# Varying a minibinder against a DUF1090 protein

The target was a DUF1090 domain-containing protein from Pseudomonadales. Its binding site was mostly helical and rich in glutamate, with a valine and threonines at one end and a cluster of basic residues at the other.

Target sequence: MKIVVAMTLLSLVTGLAHAQESCASKEADILRQLEHAREQGNAGRIGGLETALGKVRAHCTDEVLQTERQEEIDEAREEVREREADLQEALRDGDSKKIEKRERKLAEAREALREILKD

Starting binder sequence: GEEEVIERKKARLRKRALRYKAKLPAPEAQKRFEELLALLAKPNLTLEEVERLRESIFSAKRYFRKAALAAGVDDDLI

A model of the two together, with the target as the first chain:
């Protein structure tokens, strides 16, 4: 269990039911990846992970993580809106190949949004 | 804090606006996204101002994408 999940805040546990990452778990993931990168001697990856670790320690709060998740959701909703508008245009034109293609693109955008909301 | 939230929103919007600019080469779109990027780079933006810029960036993308599709640009390219 991630250390932030063990912080015993019930609201944090409820948030994790939506696959939200806590700052403690983000740090632990970076430290785990850093251990593996050091075992492999991958200097470039080590440097990138050390930079990420410093940023998490200096700037990560659960408020920031919720903001990033909300922005991701908003972006996915914009993609759905865009594909809906594309499909409406194809329907007005009556172009059956465009309609079929844009229906597939819309279904893909809806699935991507569904996956983000599930996380 | 609020200042960290604002900076994270600005960084994410900057990446998004640059991606839209790269996909929409029309001169008018290039100019509009340059303006929005410049506004987004201003210091001391409030949360409300960042939210208005977010709305402007998405609105500009919808407008110029619609114009490109009407001009016959392949929807896979934009």
């Amino acid at each position: 269990m991630k250390i932030v999940v063990a912080m015993t805040l019930l609201s944090l546990v409820t948030g994790l039911a939506h696959a939200q990452e806590s700052c403690a778990s983000k740090e632990a993931d970076i430290l785990r990846q850093l251990e593996h990168a050091r075992e492999q001697g991958n200097a470039g990856r080590i440097g990138g992970l050390e930079t990420a670790l410093g940023k998490v320690r200096a700037h990560c709060t659960d408020e920031v993580l919720q903001t990033e998740r909300q922005e991701e959701i908003d972006e996915a909703r914009e993609e759905v809106r865009e594909r809906e508008a594309d499909l409406q245009e194809a329907l007005r034109d009556g172009d059956s190949k465009k309609i079929e293609k844009r229906e597939r693109k819309l279904a893909e955008a809806r699935e991507a949004l569904r996956e983000i909301l599930k996380d | 804090g609020e200042e960290e939230v604002i900076e994270r929103k600005k960084a994410r919007l900057r990446k998004r606006a640059l991606r839209y600019k790269a996909k929409l080469p029309a001169p008018e779109a290039q100019k509009r996204f340059e303006e929005l990027l410049a506004l987004l780079a201003k210091p001391n933006l409030t949360l409300e101002e960042v939210e208005r810029l977010r709305e402007s960036i998405f609105s500009a993308k919808r407008y110029f994408r619609k114009a490109a599709l009407a001009a016959g640009v392949d929807d896979d390219l934009i």

The 78-residue binder met this site with helix 1, helix 3 and its C-terminal loop. Every structure and outcome here was computed, and none was measured. Each round tested substitutions against the baseline, the best design up to that point.

## Round 1: R8→D/A70→S

R8→D/A70→S left computed binding about the same, and the baseline stood. In helix 1, D8 still lay against target V64, but a salt bridge to target E68 became a like-charge pairing. New salt bridges from binder R16 and R19 may have compensated. Position 70, in helix 3, made no lasting contact either way.

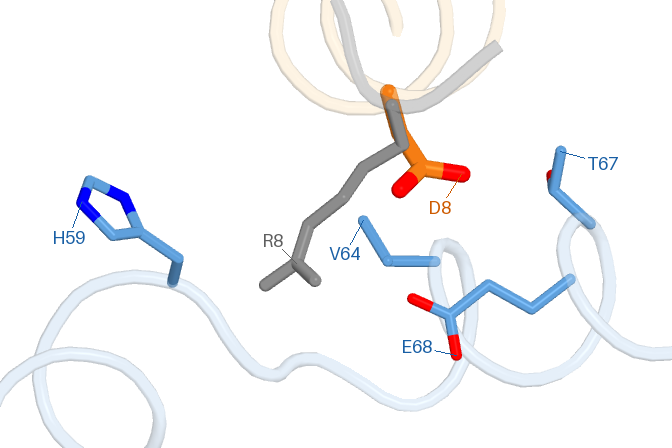
R8→D near target H59, V64, T67 and E68, with the old side chain gray, the new one orange and target residues blue. In every panel, a dashed line is a polar contact in that particular model; only those that persist from model to model count as bonds in the text.

## Round 2: R8→T

With R8→T, computed binding went up sharply, and the variant became the baseline. Threonine gave up arginine's contact with target V64 and its salt bridge to E68, settling instead against target T67 and E68. A compact, uncharged side chain probably fitted better here, even at the cost of a charge pair.

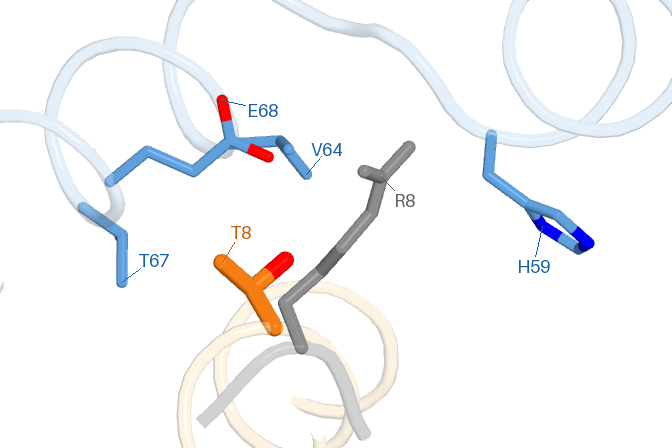
R8→T beside target H59, V64, T67 and E68.

## Round 3: V5→E

V5→E was predicted to impair binding and was dropped. The helix 1 valine had rested on target E63 and T67. Glutamate still reached T67 but brought a negative charge close to E63, a likely source of repulsion.

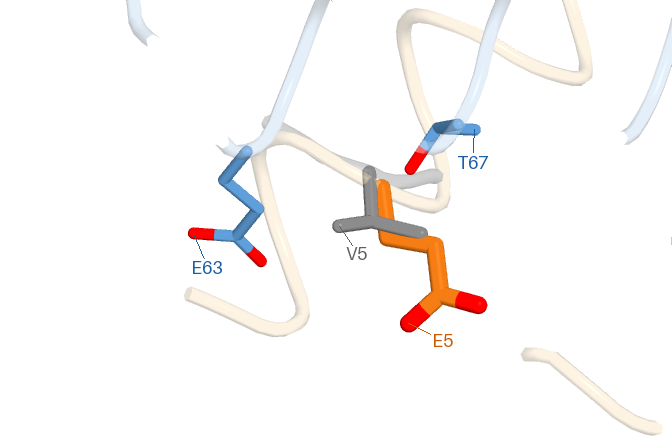
V5→E with target E63 and T67.

## Round 4: D75→V

Computed binding went down with D75→V. The loop aspartate had formed salt bridges with target K101 and R102, whereas valine only grazed target D86 and R102. Those bridges apparently outweighed the cost of holding an acid near D86.

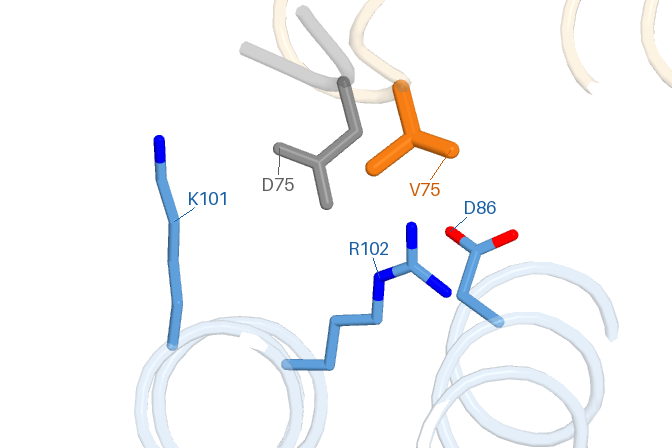
D75→V near target D86, K101 and R102.

## Round 5: R16→K/E51→N

R16→K/E51→N was predicted to improve binding and was carried forward. In helix 1, K16 kept the salt bridge to target E75, while N51 in helix 3 removed a negative charge beside target E71. The binder shifted, bringing its V5 onto target V64 and L65 and its K9 onto target E68. This round alone could not divide the credit.

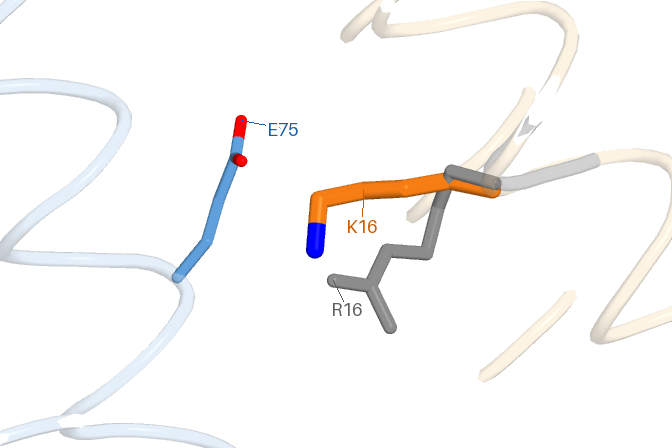
R16→K at target E75, with the old binder laid onto the new pose.

## Round 6: I78→Q

I78→Q sent computed binding down steeply. The binder's last residue lost its backbone hydrogen bond to target R83 and lay against target E79 instead. Binder D75 also lost a backbone hydrogen bond, to target K105, so isoleucine may have helped position the loop.

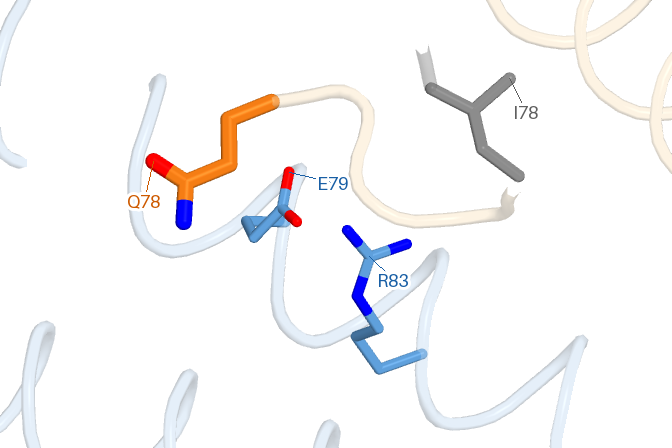
I78→Q near target E79 and R83, with the old binder laid onto the new pose.

## Round 7: R19→L/L69→M/D74→L

Together, R19→L/L69→M/D74→L were predicted to impair binding. Leucine at 19, in helix 1, gave up a salt bridge to target E79, and leucine at 74, in the loop, lost a faint contact with target K101. M69 in helix 3 brushed target D86 and R102 as leucine had. The pose moved, and no single cause could be isolated.

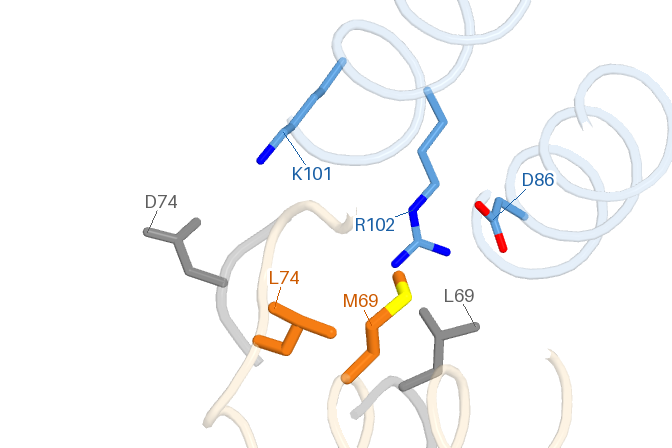
L69→M/D74→L near target D86, K101 and R102.

## Round 8: V5→F/F58→L/D76→W

Computed binding went far down with V5→F/F58→L/D76→W. Position 5 left target V64 and L65 for A85, D86 and E89, much farther along the site. L58 in helix 3 scarcely reached target E75, where phenylalanine had packed, and W76 lost the loop's salt bridge to target K101. The combination seemed to disrupt the binder's alignment.

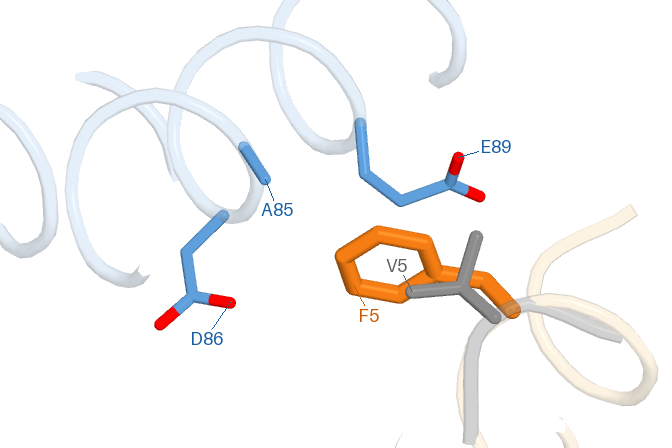
V5→F with target A85, D86 and E89, the old binder laid onto the new pose.

## Round 9: K61→H/I78→W

K61→H/I78→W was predicted to impair binding severely. K61 in helix 3 had bridged target E78 and E82, and the I78 backbone had bonded to target R83. The variant could not be placed reliably, so its contacts were unknown.

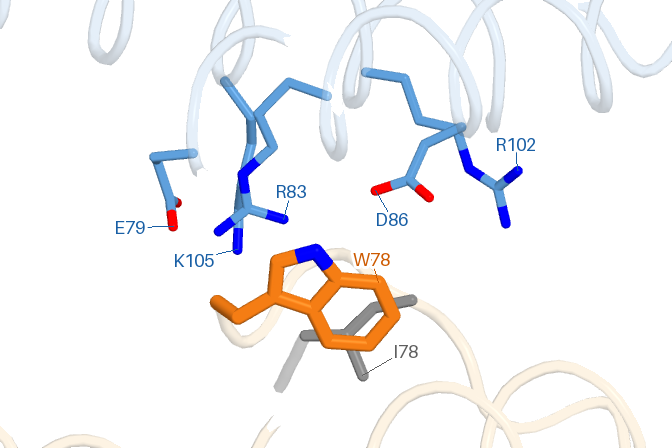
I78→W laid onto the earlier pose, near target E79, R83, D86, R102 and K105.

## Round 10: R54→N/L69→D/D75→E

R54→N/L69→D/D75→E drove computed binding sharply down, leaving no trustworthy pose. R54 in helix 3 had formed salt bridges with target E71 and E75, and binder D75 had held target R102 and K105. Removing a positive charge while adding an acid at 69, near target D86, plausibly suited this acidic surface poorly.

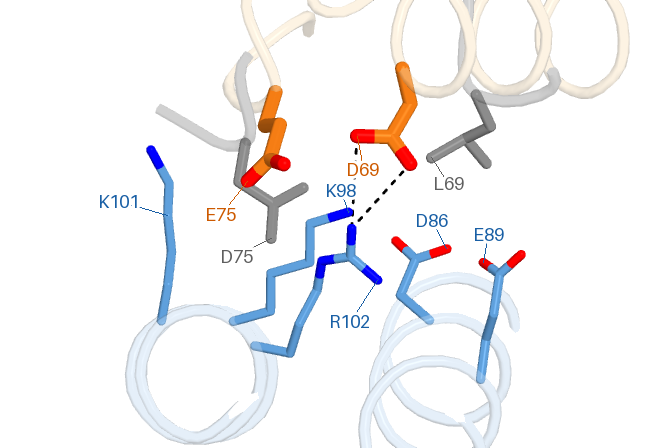
L69→D/D75→E with target D86, E89, K98, K101 and R102.

## Round 11: K16→R

The reversal K16→R was predicted to impair binding. Arginine kept the salt bridge to target E75 and added packing there, but the binder shifted and lost the V5 and K9 contacts gained in round 5. Lysine was thus preferred in this background, perhaps for the pose it allowed.

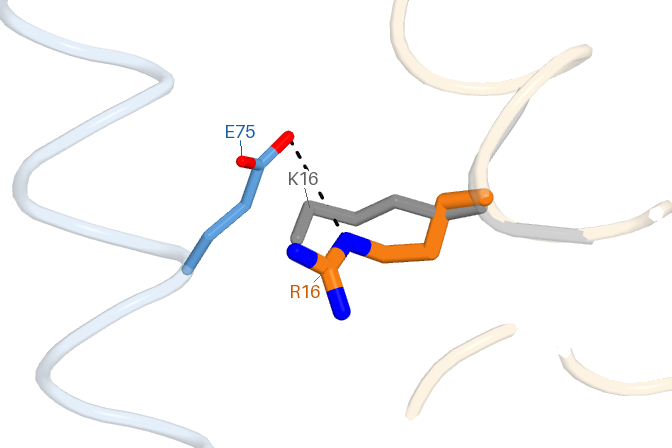
K16→R at target E75, with the old binder laid onto the new pose.

## Round 12: G1→Q/K9→R/L69→R

With G1→Q/K9→R/L69→R, computed binding went down heavily. In the baseline, G1 had no stable contact, K9 in helix 1 bridged target E68 and E71, and L69 skimmed target D86 and R102. The variant's placement was too uncertain for contacts to explain the loss.

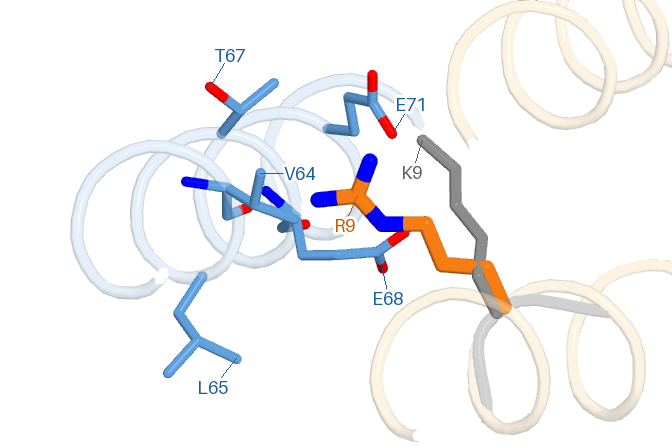
K9→R laid onto the earlier pose, near target V64, L65, T67, E68 and E71.

## Round 13: N51→Q/I78→E

N51→Q/I78→E lowered computed binding. Q51 gained a hydrogen bond to target E71, but position 78 lost its backbone bond to target R83, and binder D75 let go of target R102 and K105. As in round 6, replacing the isoleucine appeared to unsettle the loop.

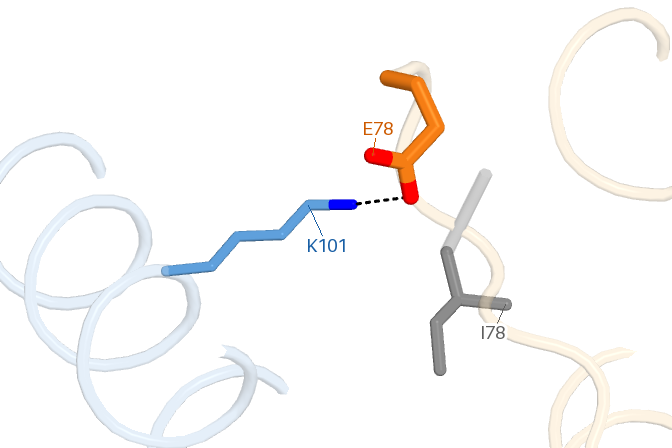
I78→E near target K101, with the old binder laid onto the new pose.

## Round 14: K61→H

On its own, K61→H was predicted to impair binding. Salt bridges to target E78 and E82 gave way to a glancing contact with E82, and the pose shifted. Histidine, shorter and mostly neutral, was probably a poor partner for the two acids.

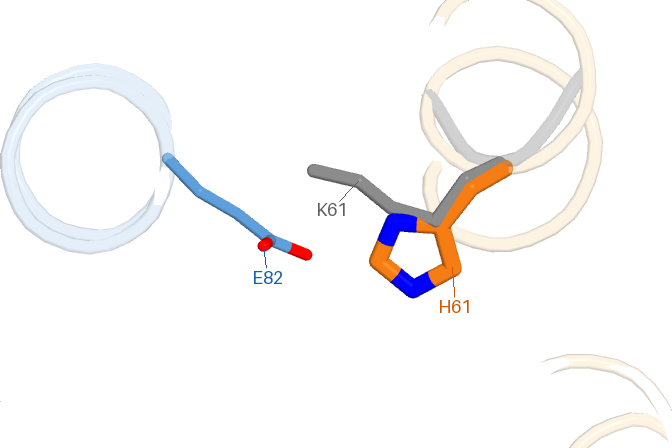
K61→H at target E82, with the old binder laid onto the new pose.

## Round 15: R54→L/L69→Y

Computed binding dropped greatly with R54→L/L69→Y. Y69 packed against target D86 and hydrogen-bonded to it, but L54 could not replace arginine's salt bridges to target E71 and E75, and the binder moved. This echoed round 10 in suggesting that R54 mattered, though it was never changed alone.

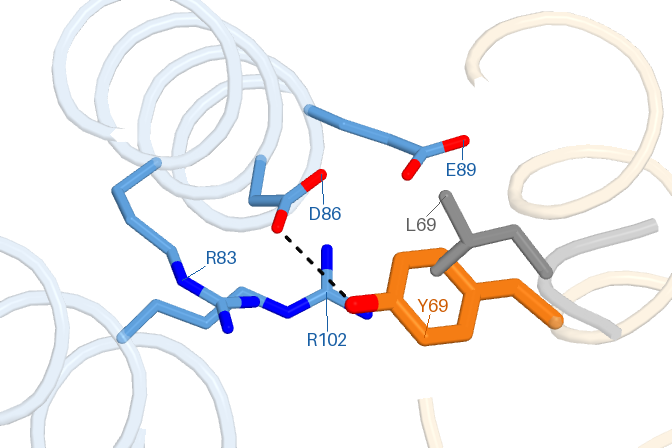
L69→Y among target R83, D86, E89 and R102.

## Round 16: K61→R

K61→R brought computed binding down. Arginine paired with target E82 but not E78, and helix 1 slipped off target V64 and L65. Positive charge alone seemed insufficient at this position.

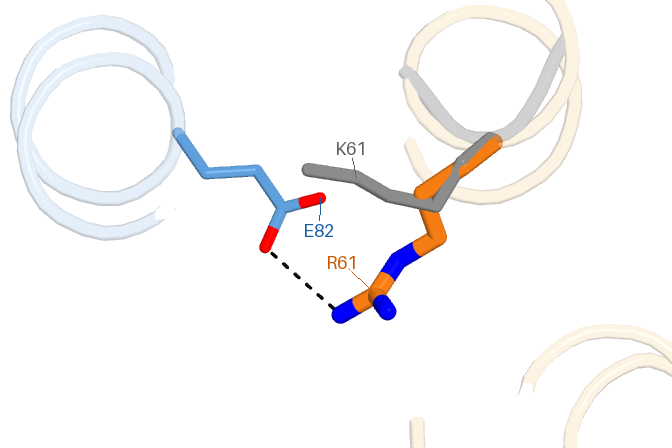
K61→R at target E82, with the old binder laid onto the new pose.

## Round 17: A26→S/F58→R

A26→S/F58→R was predicted to impair binding strongly. Loop position 26 had no steady contact before or after. In a shifted pose, R58 lay against target E78 rather than E75 and came near the like-charged target R81. Even an acidic site may resist an added positive charge.

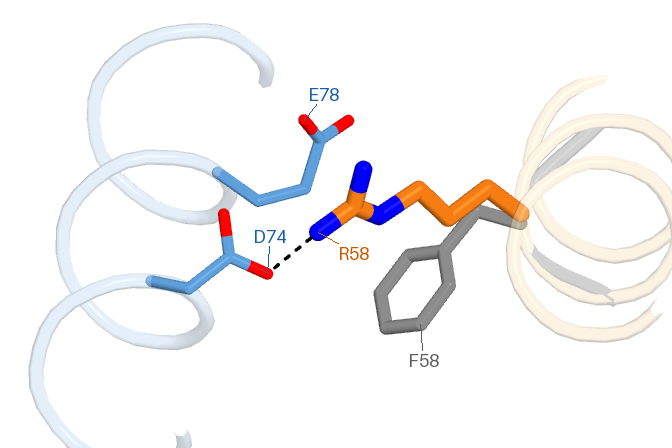
F58→R near target D74 and E78, with the old binder laid onto the new pose.

## Round 18: R12→I/K16→R/D75→E

Computed binding went up with R12→I/K16→R/D75→E, which became the baseline. In helix 1, I12 traded arginine's salt bridges for packing against target E68 and E71. With the pose shifted, R16 bridged target E71 and E75 and hydrogen-bonded to the E71 backbone. The binder's new E75 packed and paired with target K101 and R102.

K16→R alone had been unfavorable, so its value seemed to depend on context. A smaller residue at 12 may have opened its path to target E71.

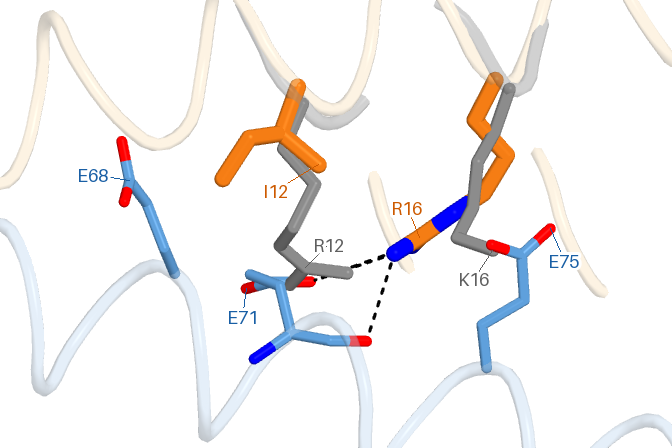
R12→I/K16→R near target E68, E71 and E75, with the old binder laid onto the new pose.

## Round 19: E4→L/T8→V

E4→L/T8→V left computed binding essentially unchanged and was not kept. Both new helix 1 side chains touched target V64, and L4 removed a like charge near target E63. Binder E75 meanwhile lost its salt bridge to target K101, possibly offsetting those gains.

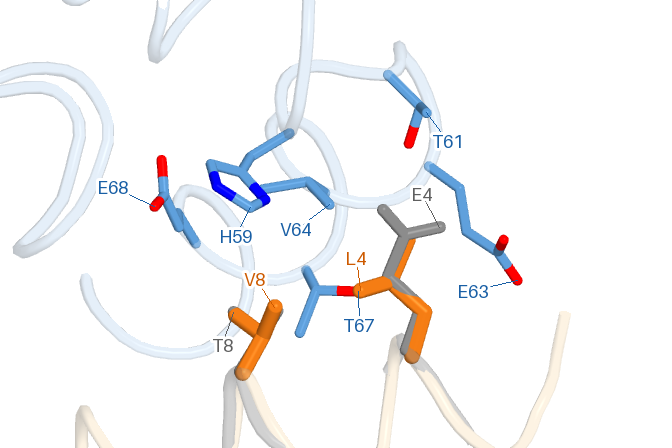
E4→L/T8→V near target H59, T61, E63, V64, T67 and E68.

## The final design

The round 18 variant was the best overall, with computed binding far above that of the start. It carried R8→T/R12→I/E51→N/D75→E, position 16 having returned to arginine, and its interface was predicted with confidence.

Final binder sequence: GEEEVIETKKAILRKRALRYKAKLPAPEAQKRFEELLALLAKPNLTLEEVNRLRESIFSAKRYFRKAALAAGVDEDLI

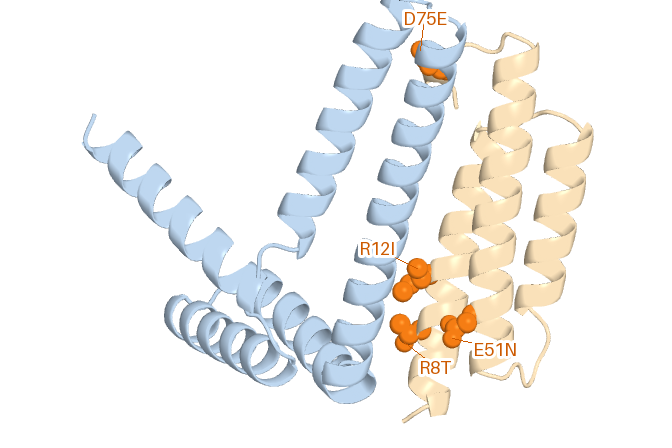
The final complex, with the target pale blue, the binder pale orange and side chains that differ from the start as orange spheres.

## What this target wants from a binder

Along helix 1, the predictions favored uncharged, branched side chains at 5 and 8, and in combination at 12, lying against the target from E63 to E71. Basic residues met the acidic middle of the site: binder K9, R16, R19 and R54 around target E71 to E75, and binder K61, R62 and R65 along target E78 to D86. Lysine was preferred at 61, and binder F58 supplied packing. In the loop, the favored design kept I78 and offered acids at 75 and 76 to target K101, R102 and K105.

The predictions argued against an acid at 5, valine at 75, and replacing K61 or I78. Losing R54 or F58 also looked costly, though only combined substitutions tested this. Overall, they favored matching charge locally, while allowing a close fit to take the place of some salt bridges.